# Reading the interface of a minibinder and a DUF3895 protein

The target is a DUF3895 domain-containing protein from Bacillaceae, possibly just one domain of it.

Target sequence: MGQISFEDLFAEQAKEKRESTPTPLYKEILALIESEISSALEICECLIESGQVSNERYSSNKPKAYPKICSLLDEMVQQGNVIFIADKNKKDRIYRLNKK

Starting binder, 89 residues: SLYTMRPISNKEFGYDEGKSDKADPFLIESDKSNYYLVFDPEKNGRISINLFDDDRYPLRYIEFSKKRAEEFKRLALKDPEALIRAYNQ

The binder's two helices and strand 5 sit against a mostly hydrophobic target patch around Phe6, Leu9 and Phe10. Binder Pro58 and Tyr61 meet the target helix carrying Pro67, while binder loops reach target Tyr58, Ser59, Lys90 and Arg93.

All structures and outcomes here are model predictions, not experimental measurements. Each variant mutates the running best, initially the starting binder, and is compared with it.

## Variant 1

Does the Asp40→Glu variant hold on to the target more tightly?

Prediction: Seemingly yes. Asp40, on strand 3, has no lasting target contact, whereas glutamate forms a salt bridge with target Lys64. Its extra reach probably outweighs repulsion from nearby target Glu56, although contacts also shift elsewhere. This becomes the running best.

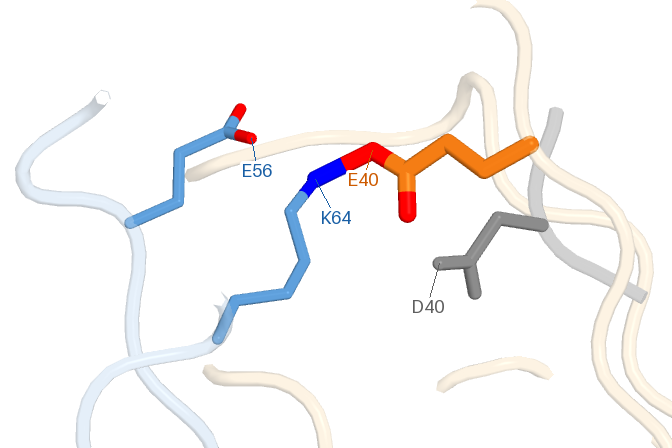
Asp40→Glu with target Glu56 and Lys64, showing the old side chain in gray, the new in orange and target residues in blue. These views use one predicted model apiece and draw its polar contacts as dashes; the discussion ignores those that don't recur across predictions.

## Variant 2

Is Tyr15→Ile + Ala86→Val predicted to be the better binder?

Prediction: Yes, far better. In its loop, Ile15 keeps tyrosine's contact with target Tyr58 but gives up Lys64. On helix 2, Ala86 meets only target Phe10, while valine also reaches Phe6 and Glu7. Fuller coverage of that patch may help, but neither mutation is tested alone. Both are carried forward.

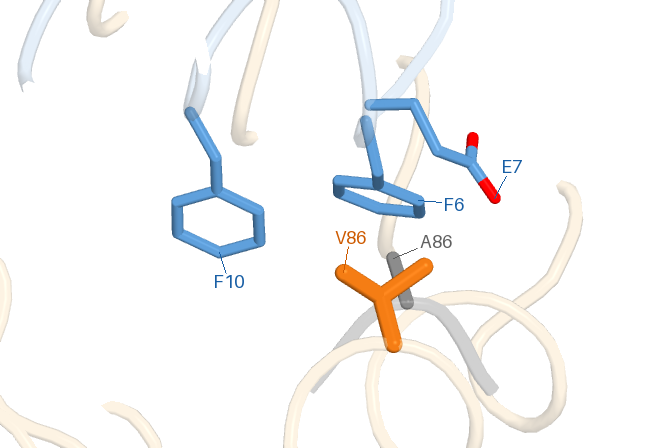
Ala86→Val with target Phe6, Glu7 and Phe10.

## Variant 3

Does Arg46→Gln + Phe72→Lys + Lys78→Arg weaken or strengthen the association?

Prediction: It weakens it. Position 46 loses its salt bridge to target Glu16, and position 78 its hydrogen bond to target Gln3. On helix 1, Lys72 keeps target Leu9 and Phe10 but loses Phe6, and its charge probably suits these oily neighbours poorly. The running best stands.

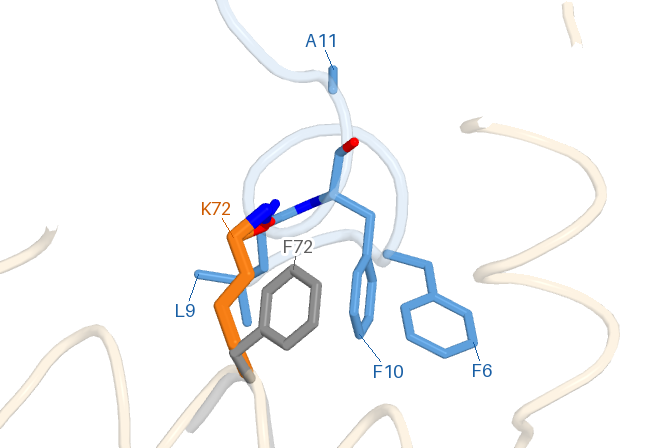
Phe72→Lys with target Phe6, Leu9 and Phe10.

## Variant 4

Does Arg46→Lys + Phe52→Val + Phe64→Met grip the target more tightly?

Prediction: Seemingly not; its grip loosens greatly. Lys46 preserves the bridge to target Glu16. On strand 4, however, Val52 loses phenylalanine's contacts with target Tyr58 and Pro67, and on strand 5, Met64 keeps target Leu9 but not Gln13. Losing broad aromatic surfaces is a plausible cause.

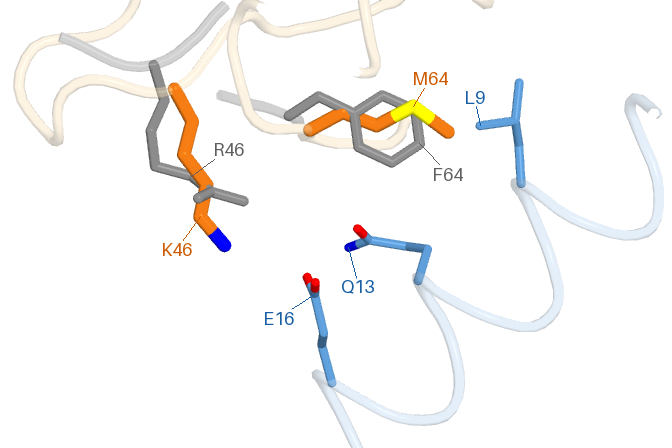
Phe64→Met and Arg46→Lys with target Leu9, Gln13 and Glu16.

## Variant 5

Is Leu59→Val + Glu71→Ala expected to bind better?

Prediction: No, worse. Leu59 only grazes target Arg93, and valine loses that contact. Glu71 brushes target Ile4 and Leu9, alanine just Leu9. Elsewhere, target Glu16 trades binder Arg46 for Arg68, and binder Val86 leaves target Phe6. These small shifts offer no clear explanation.

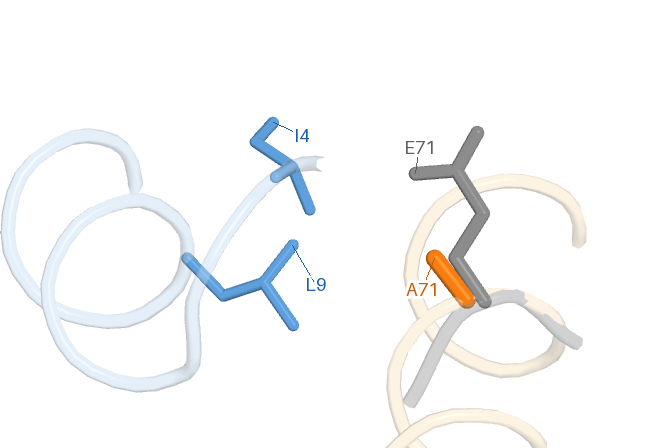
Glu71→Ala with target Ile4 and Leu9.

## Variant 6

Does Glu63→Thr + Glu71→Ser + Leu75→Ser weaken or strengthen the association?

Prediction: It weakens it sharply. Thr63 lacks glutamate's salt bridge to target Lys68, and Ser71 loses a marginal contact. Leu75, on helix 1, covers target Ile4, Ser5 and Phe6, while serine reaches only Phe6. Both charge pairing and hydrophobic cover shrink, and either could matter.

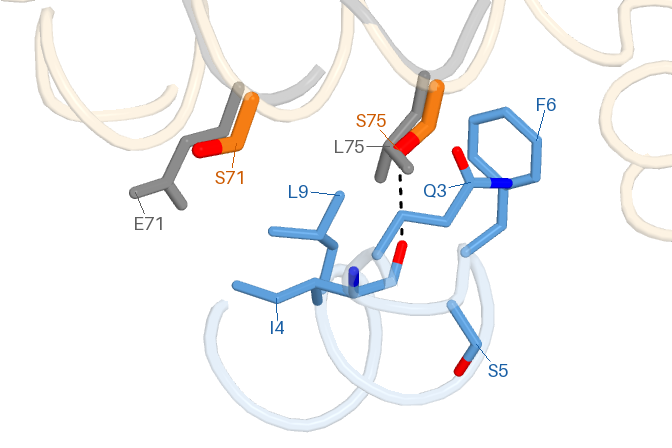
Leu75→Ser and Glu71→Ser with target Ile4, Ser5, Phe6 and Leu9.

## Variant 7

Does Gly14→Glu + Tyr57→Lys hold the target more tightly?

Prediction: Seemingly not; its hold is much looser. Glu14 preserves glycine's backbone hydrogen bonds to target Ser59. The loop residue Tyr57 hydrogen-bonds to target Asp87 and Arg93 and rests against Lys90, whereas lysine offers just a salt bridge to that aspartate. Binder Asp53 and Arg46 also lose their bridges. A flexible cation probably replaces the ring poorly.

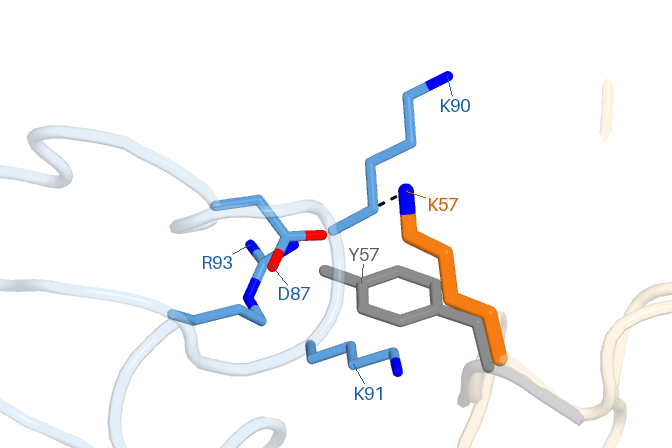
Tyr57→Lys with target Asp87, Lys90 and Arg93.

## Variant 8

Is Asp16→Tyr + Asn50→Asp predicted to be the better binder?

Prediction: No, far worse, and the binder cannot be placed reliably. In the running best, loop residue Asp16 hydrogen-bonds to target Ser59, and Asn50 lies against target Pro67. A bulky ring at the first site or a charge at the second may be disruptive.

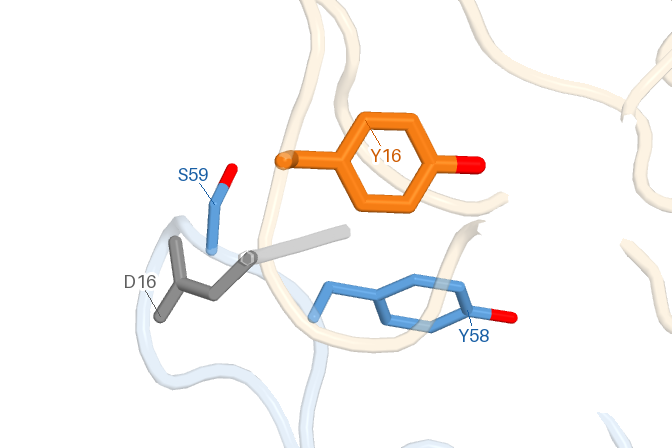
Asp16→Tyr with target Tyr58 and Ser59.

## Variant 9

Does Lys19→Ala + Tyr57→Phe + Lys78→Arg weaken or strengthen the association?

Prediction: It weakens it greatly, leaving the binding arrangement uncertain. Beforehand, Lys19 only skims target Glu56, and Lys78 hydrogen-bonds to target Gln3. Phe57 lacks the hydroxyl that bonds to target Asp87 and Arg93, a likely cost that this variant cannot isolate.

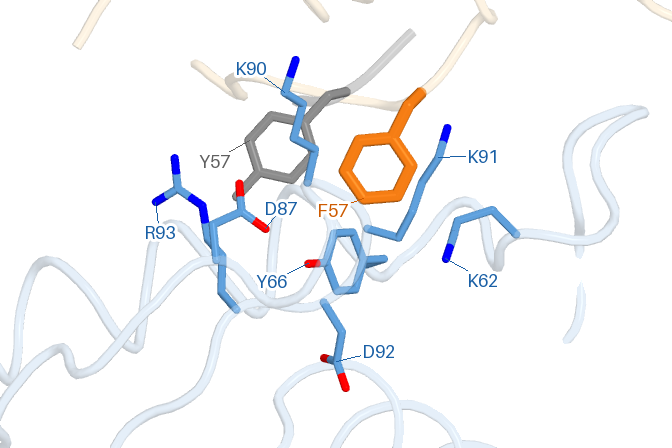
Tyr57→Phe with target Asp87, Lys90 and Arg93.

## Variant 10

Does Phe52→Met + Leu75→Arg grip the target more tightly?

Prediction: Seemingly not; it is far weaker, with no dependable placement. Methionine removes the ring lying against target Tyr58 and Pro67, and arginine brings charge where leucine covers target Ile4 and Phe6. Either could upset a hydrophobic contact.

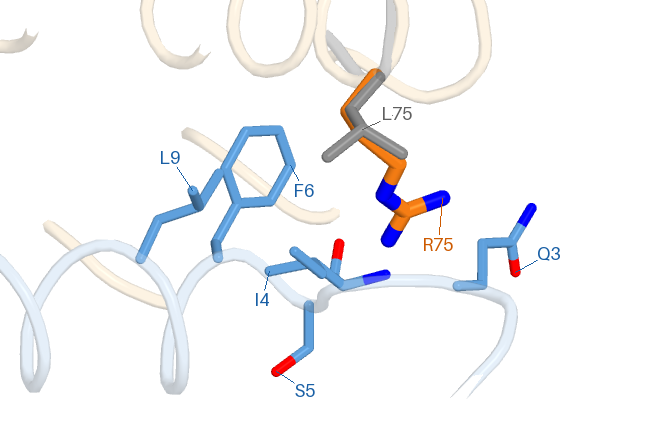
Leu75→Arg with target Ile4, Ser5 and Phe6.

## Variant 11

Is Asn50→Gly + Ile62→Val + Phe64→Tyr expected to bind better?

Prediction: No, much worse. Gly50 loses target Pro67, but Val62 retains target Phe10 and Gln13. Tyr64 keeps its neighbours and adds a hydrogen bond to the backbone of target Leu9. The contacts hardly explain so large a drop, though glycine might destabilize strand 4.

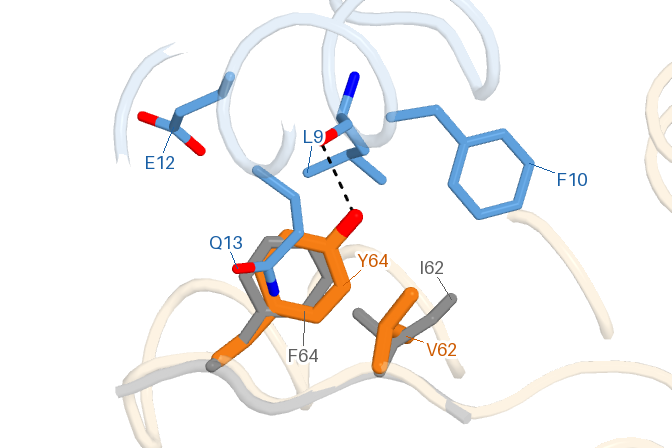
Phe64→Tyr and Ile62→Val with target Leu9, Phe10 and Gln13.

## Variant 12

Does Phe52→Asn + Asp53→Pro + Lys78→Leu weaken or strengthen the association?

Prediction: It weakens it severely, and no convincing complex emerges. The mutations remove the ring against target Tyr58 and Pro67, the acid paired with target Lys90, and the amine bonded to target Gln3. Proline may also distort the loop.

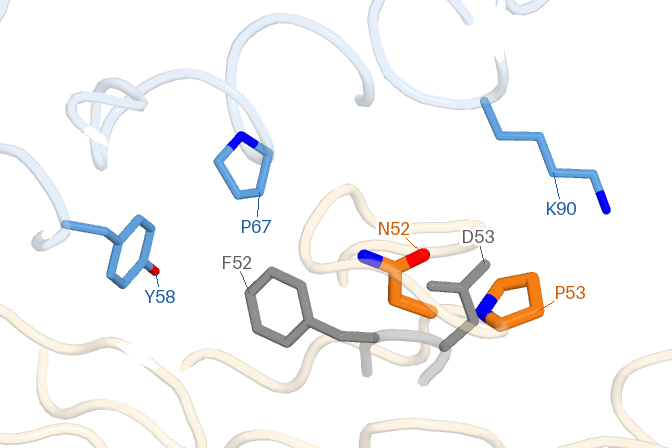
Phe52→Asn and Asp53→Pro with target Tyr58, Pro67 and Lys90.

## Variant 13

Does Phe13→Leu + Tyr61→Gln + Glu63→Ile hold on more tightly?

Prediction: Seemingly not; its hold slackens greatly and its position is unresolved. Gone are the Phe13 ring against target Tyr58, the Tyr61 ring against target Pro67, Lys68 and Ser71, and the Glu63 charge paired with that lysine. Their separate costs are unknown.

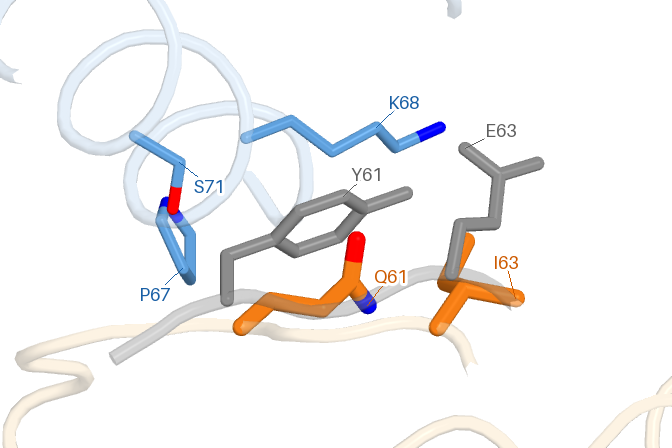
Tyr61→Gln and Glu63→Ile with target Pro67, Lys68 and Ser71.

## Variant 14

Is Phe64→Leu + Phe72→Lys predicted to be the better binder?

Prediction: No, far worse. Leu64 loses target Leu9 and Gln13, while Lys72 keeps Leu9 but loses Phe6 and Phe10. Together with variants 3 and 4, this suggests that the target helix favors broad nonpolar rings.

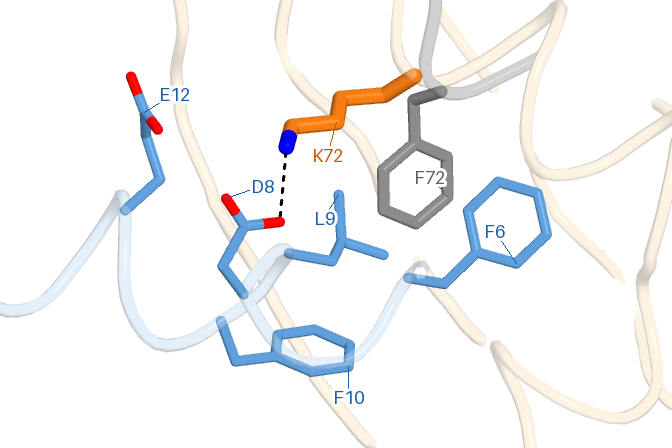
Phe72→Lys with target Phe6, Leu9 and Phe10.

## Variant 15

Does Asp16→Glu + Leu75→Met weaken or strengthen the association?

Prediction: It weakens it greatly, although both mutations are conservative. Glu16 in the binder loses aspartate's hydrogen bond to target Ser59, and Met75 exchanges target Ile4 for Leu9. Length and shape may matter here as much as chemical class.

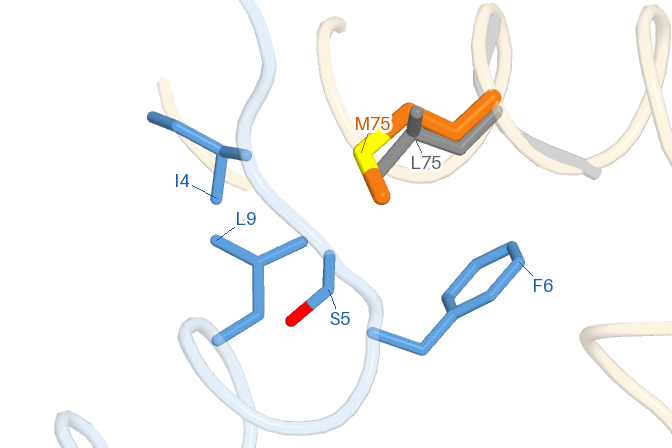
Leu75→Met with target Ile4, Ser5, Phe6 and Leu9.

## Variant 16

Does Asp55→Ala + Tyr57→Leu + Ala76→Phe grip the target more tightly?

Prediction: Seemingly not; it is far looser and cannot be positioned with confidence. Ala55 cannot form aspartate's bridge to target Lys90, and Leu57 lacks tyrosine's ring and hydroxyl. Phe76 may crowd target Phe6, which alanine just reaches.

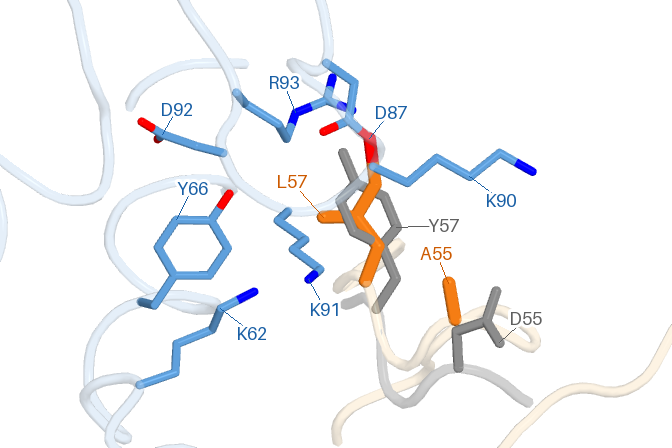
Tyr57→Leu and Asp55→Ala with target Asp87, Lys90 and Arg93.

## Variant 17

Is Tyr57→Phe alone expected to bind better?

Prediction: No, far worse, with no trustworthy placement. Only the hydroxyl is removed, so its hydrogen bonding at target Asp87 and Arg93 appears important. This mutation could by itself account for variant 9.

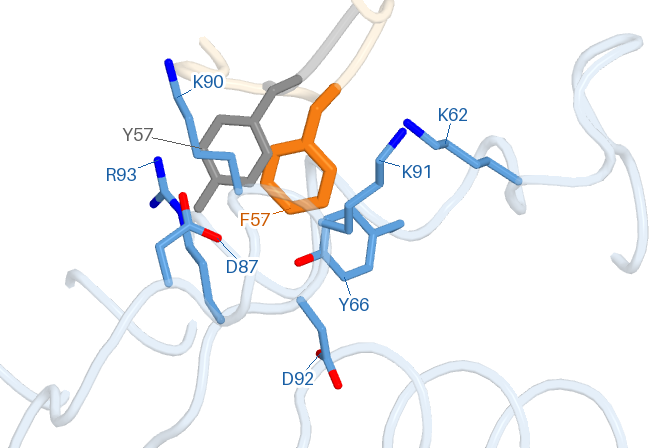
Tyr57→Phe with target Asp87, Lys90 and Arg93.

## Variant 18

Does Arg46→Ala + Tyr61→His + Tyr87→Asp weaken or strengthen the association?

Prediction: It strengthens it. Ala46 gives up the bridge to target Glu16, but binder Arg68 takes it over. His61 keeps tyrosine's contacts with target Pro67, Lys68 and Ser71, and binder position 87 has no stable contact before or after. Binder Tyr57 loses its hydrogen bond to target Asp87 but keeps the one to Arg93. The source of the gain is unclear, and all three mutations are kept.

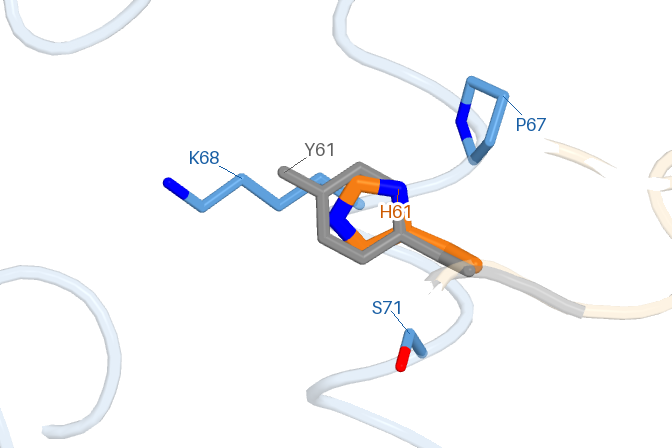
Tyr61→His with target Pro67, Lys68 and Ser71.

## What this target wants

Variant 18 is the best overall, with a confidently modelled interface and far better predicted binding than the start. It carries Tyr15→Ile + Asp40→Glu + Arg46→Ala + Tyr61→His + Ala86→Val + Tyr87→Asp.

Final sequence: SLYTMRPISNKEFGIDEGKSDKADPFLIESDKSNYYLVFEPEKNGAISINLFDDDRYPLRHIEFSKKRAEEFKRLALKDPEALIRVDNQ

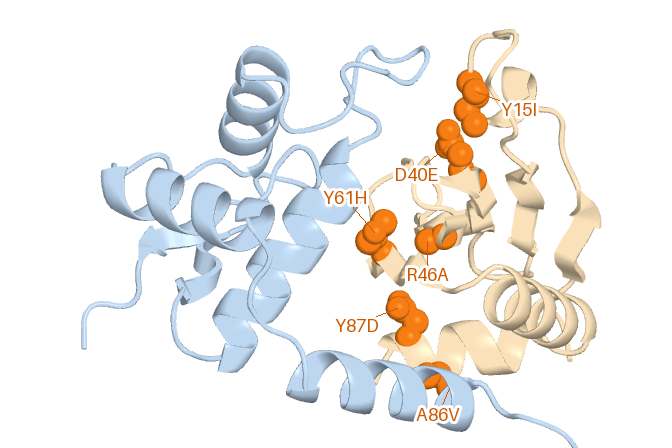
The final complex, with the target pale blue, the binder pale orange and side chains that differ from the start as orange spheres.

The predictions favor hydrophobic cover for target Phe6, Leu9 and Phe10, supplied by binder Phe64, Phe72, Leu75 and Val86. They also favor rings at binder positions 52 and 61 against target Pro67, with histidine serving at 61.

Among polar contacts, single mutations support binder Tyr57, whose hydroxyl reaches target Arg93, and binder Glu40, paired with target Lys64. Combined mutations more tentatively favor binder Asp16 at target Ser59 and acids facing target Lys68 and Lys90. Binder Arg46 appears dispensable when Arg68 pairs with target Glu16.

The predictions argue against putting charged or small polar residues on the hydrophobic patch, replacing the contacting phenylalanines, or removing the Tyr57 hydroxyl.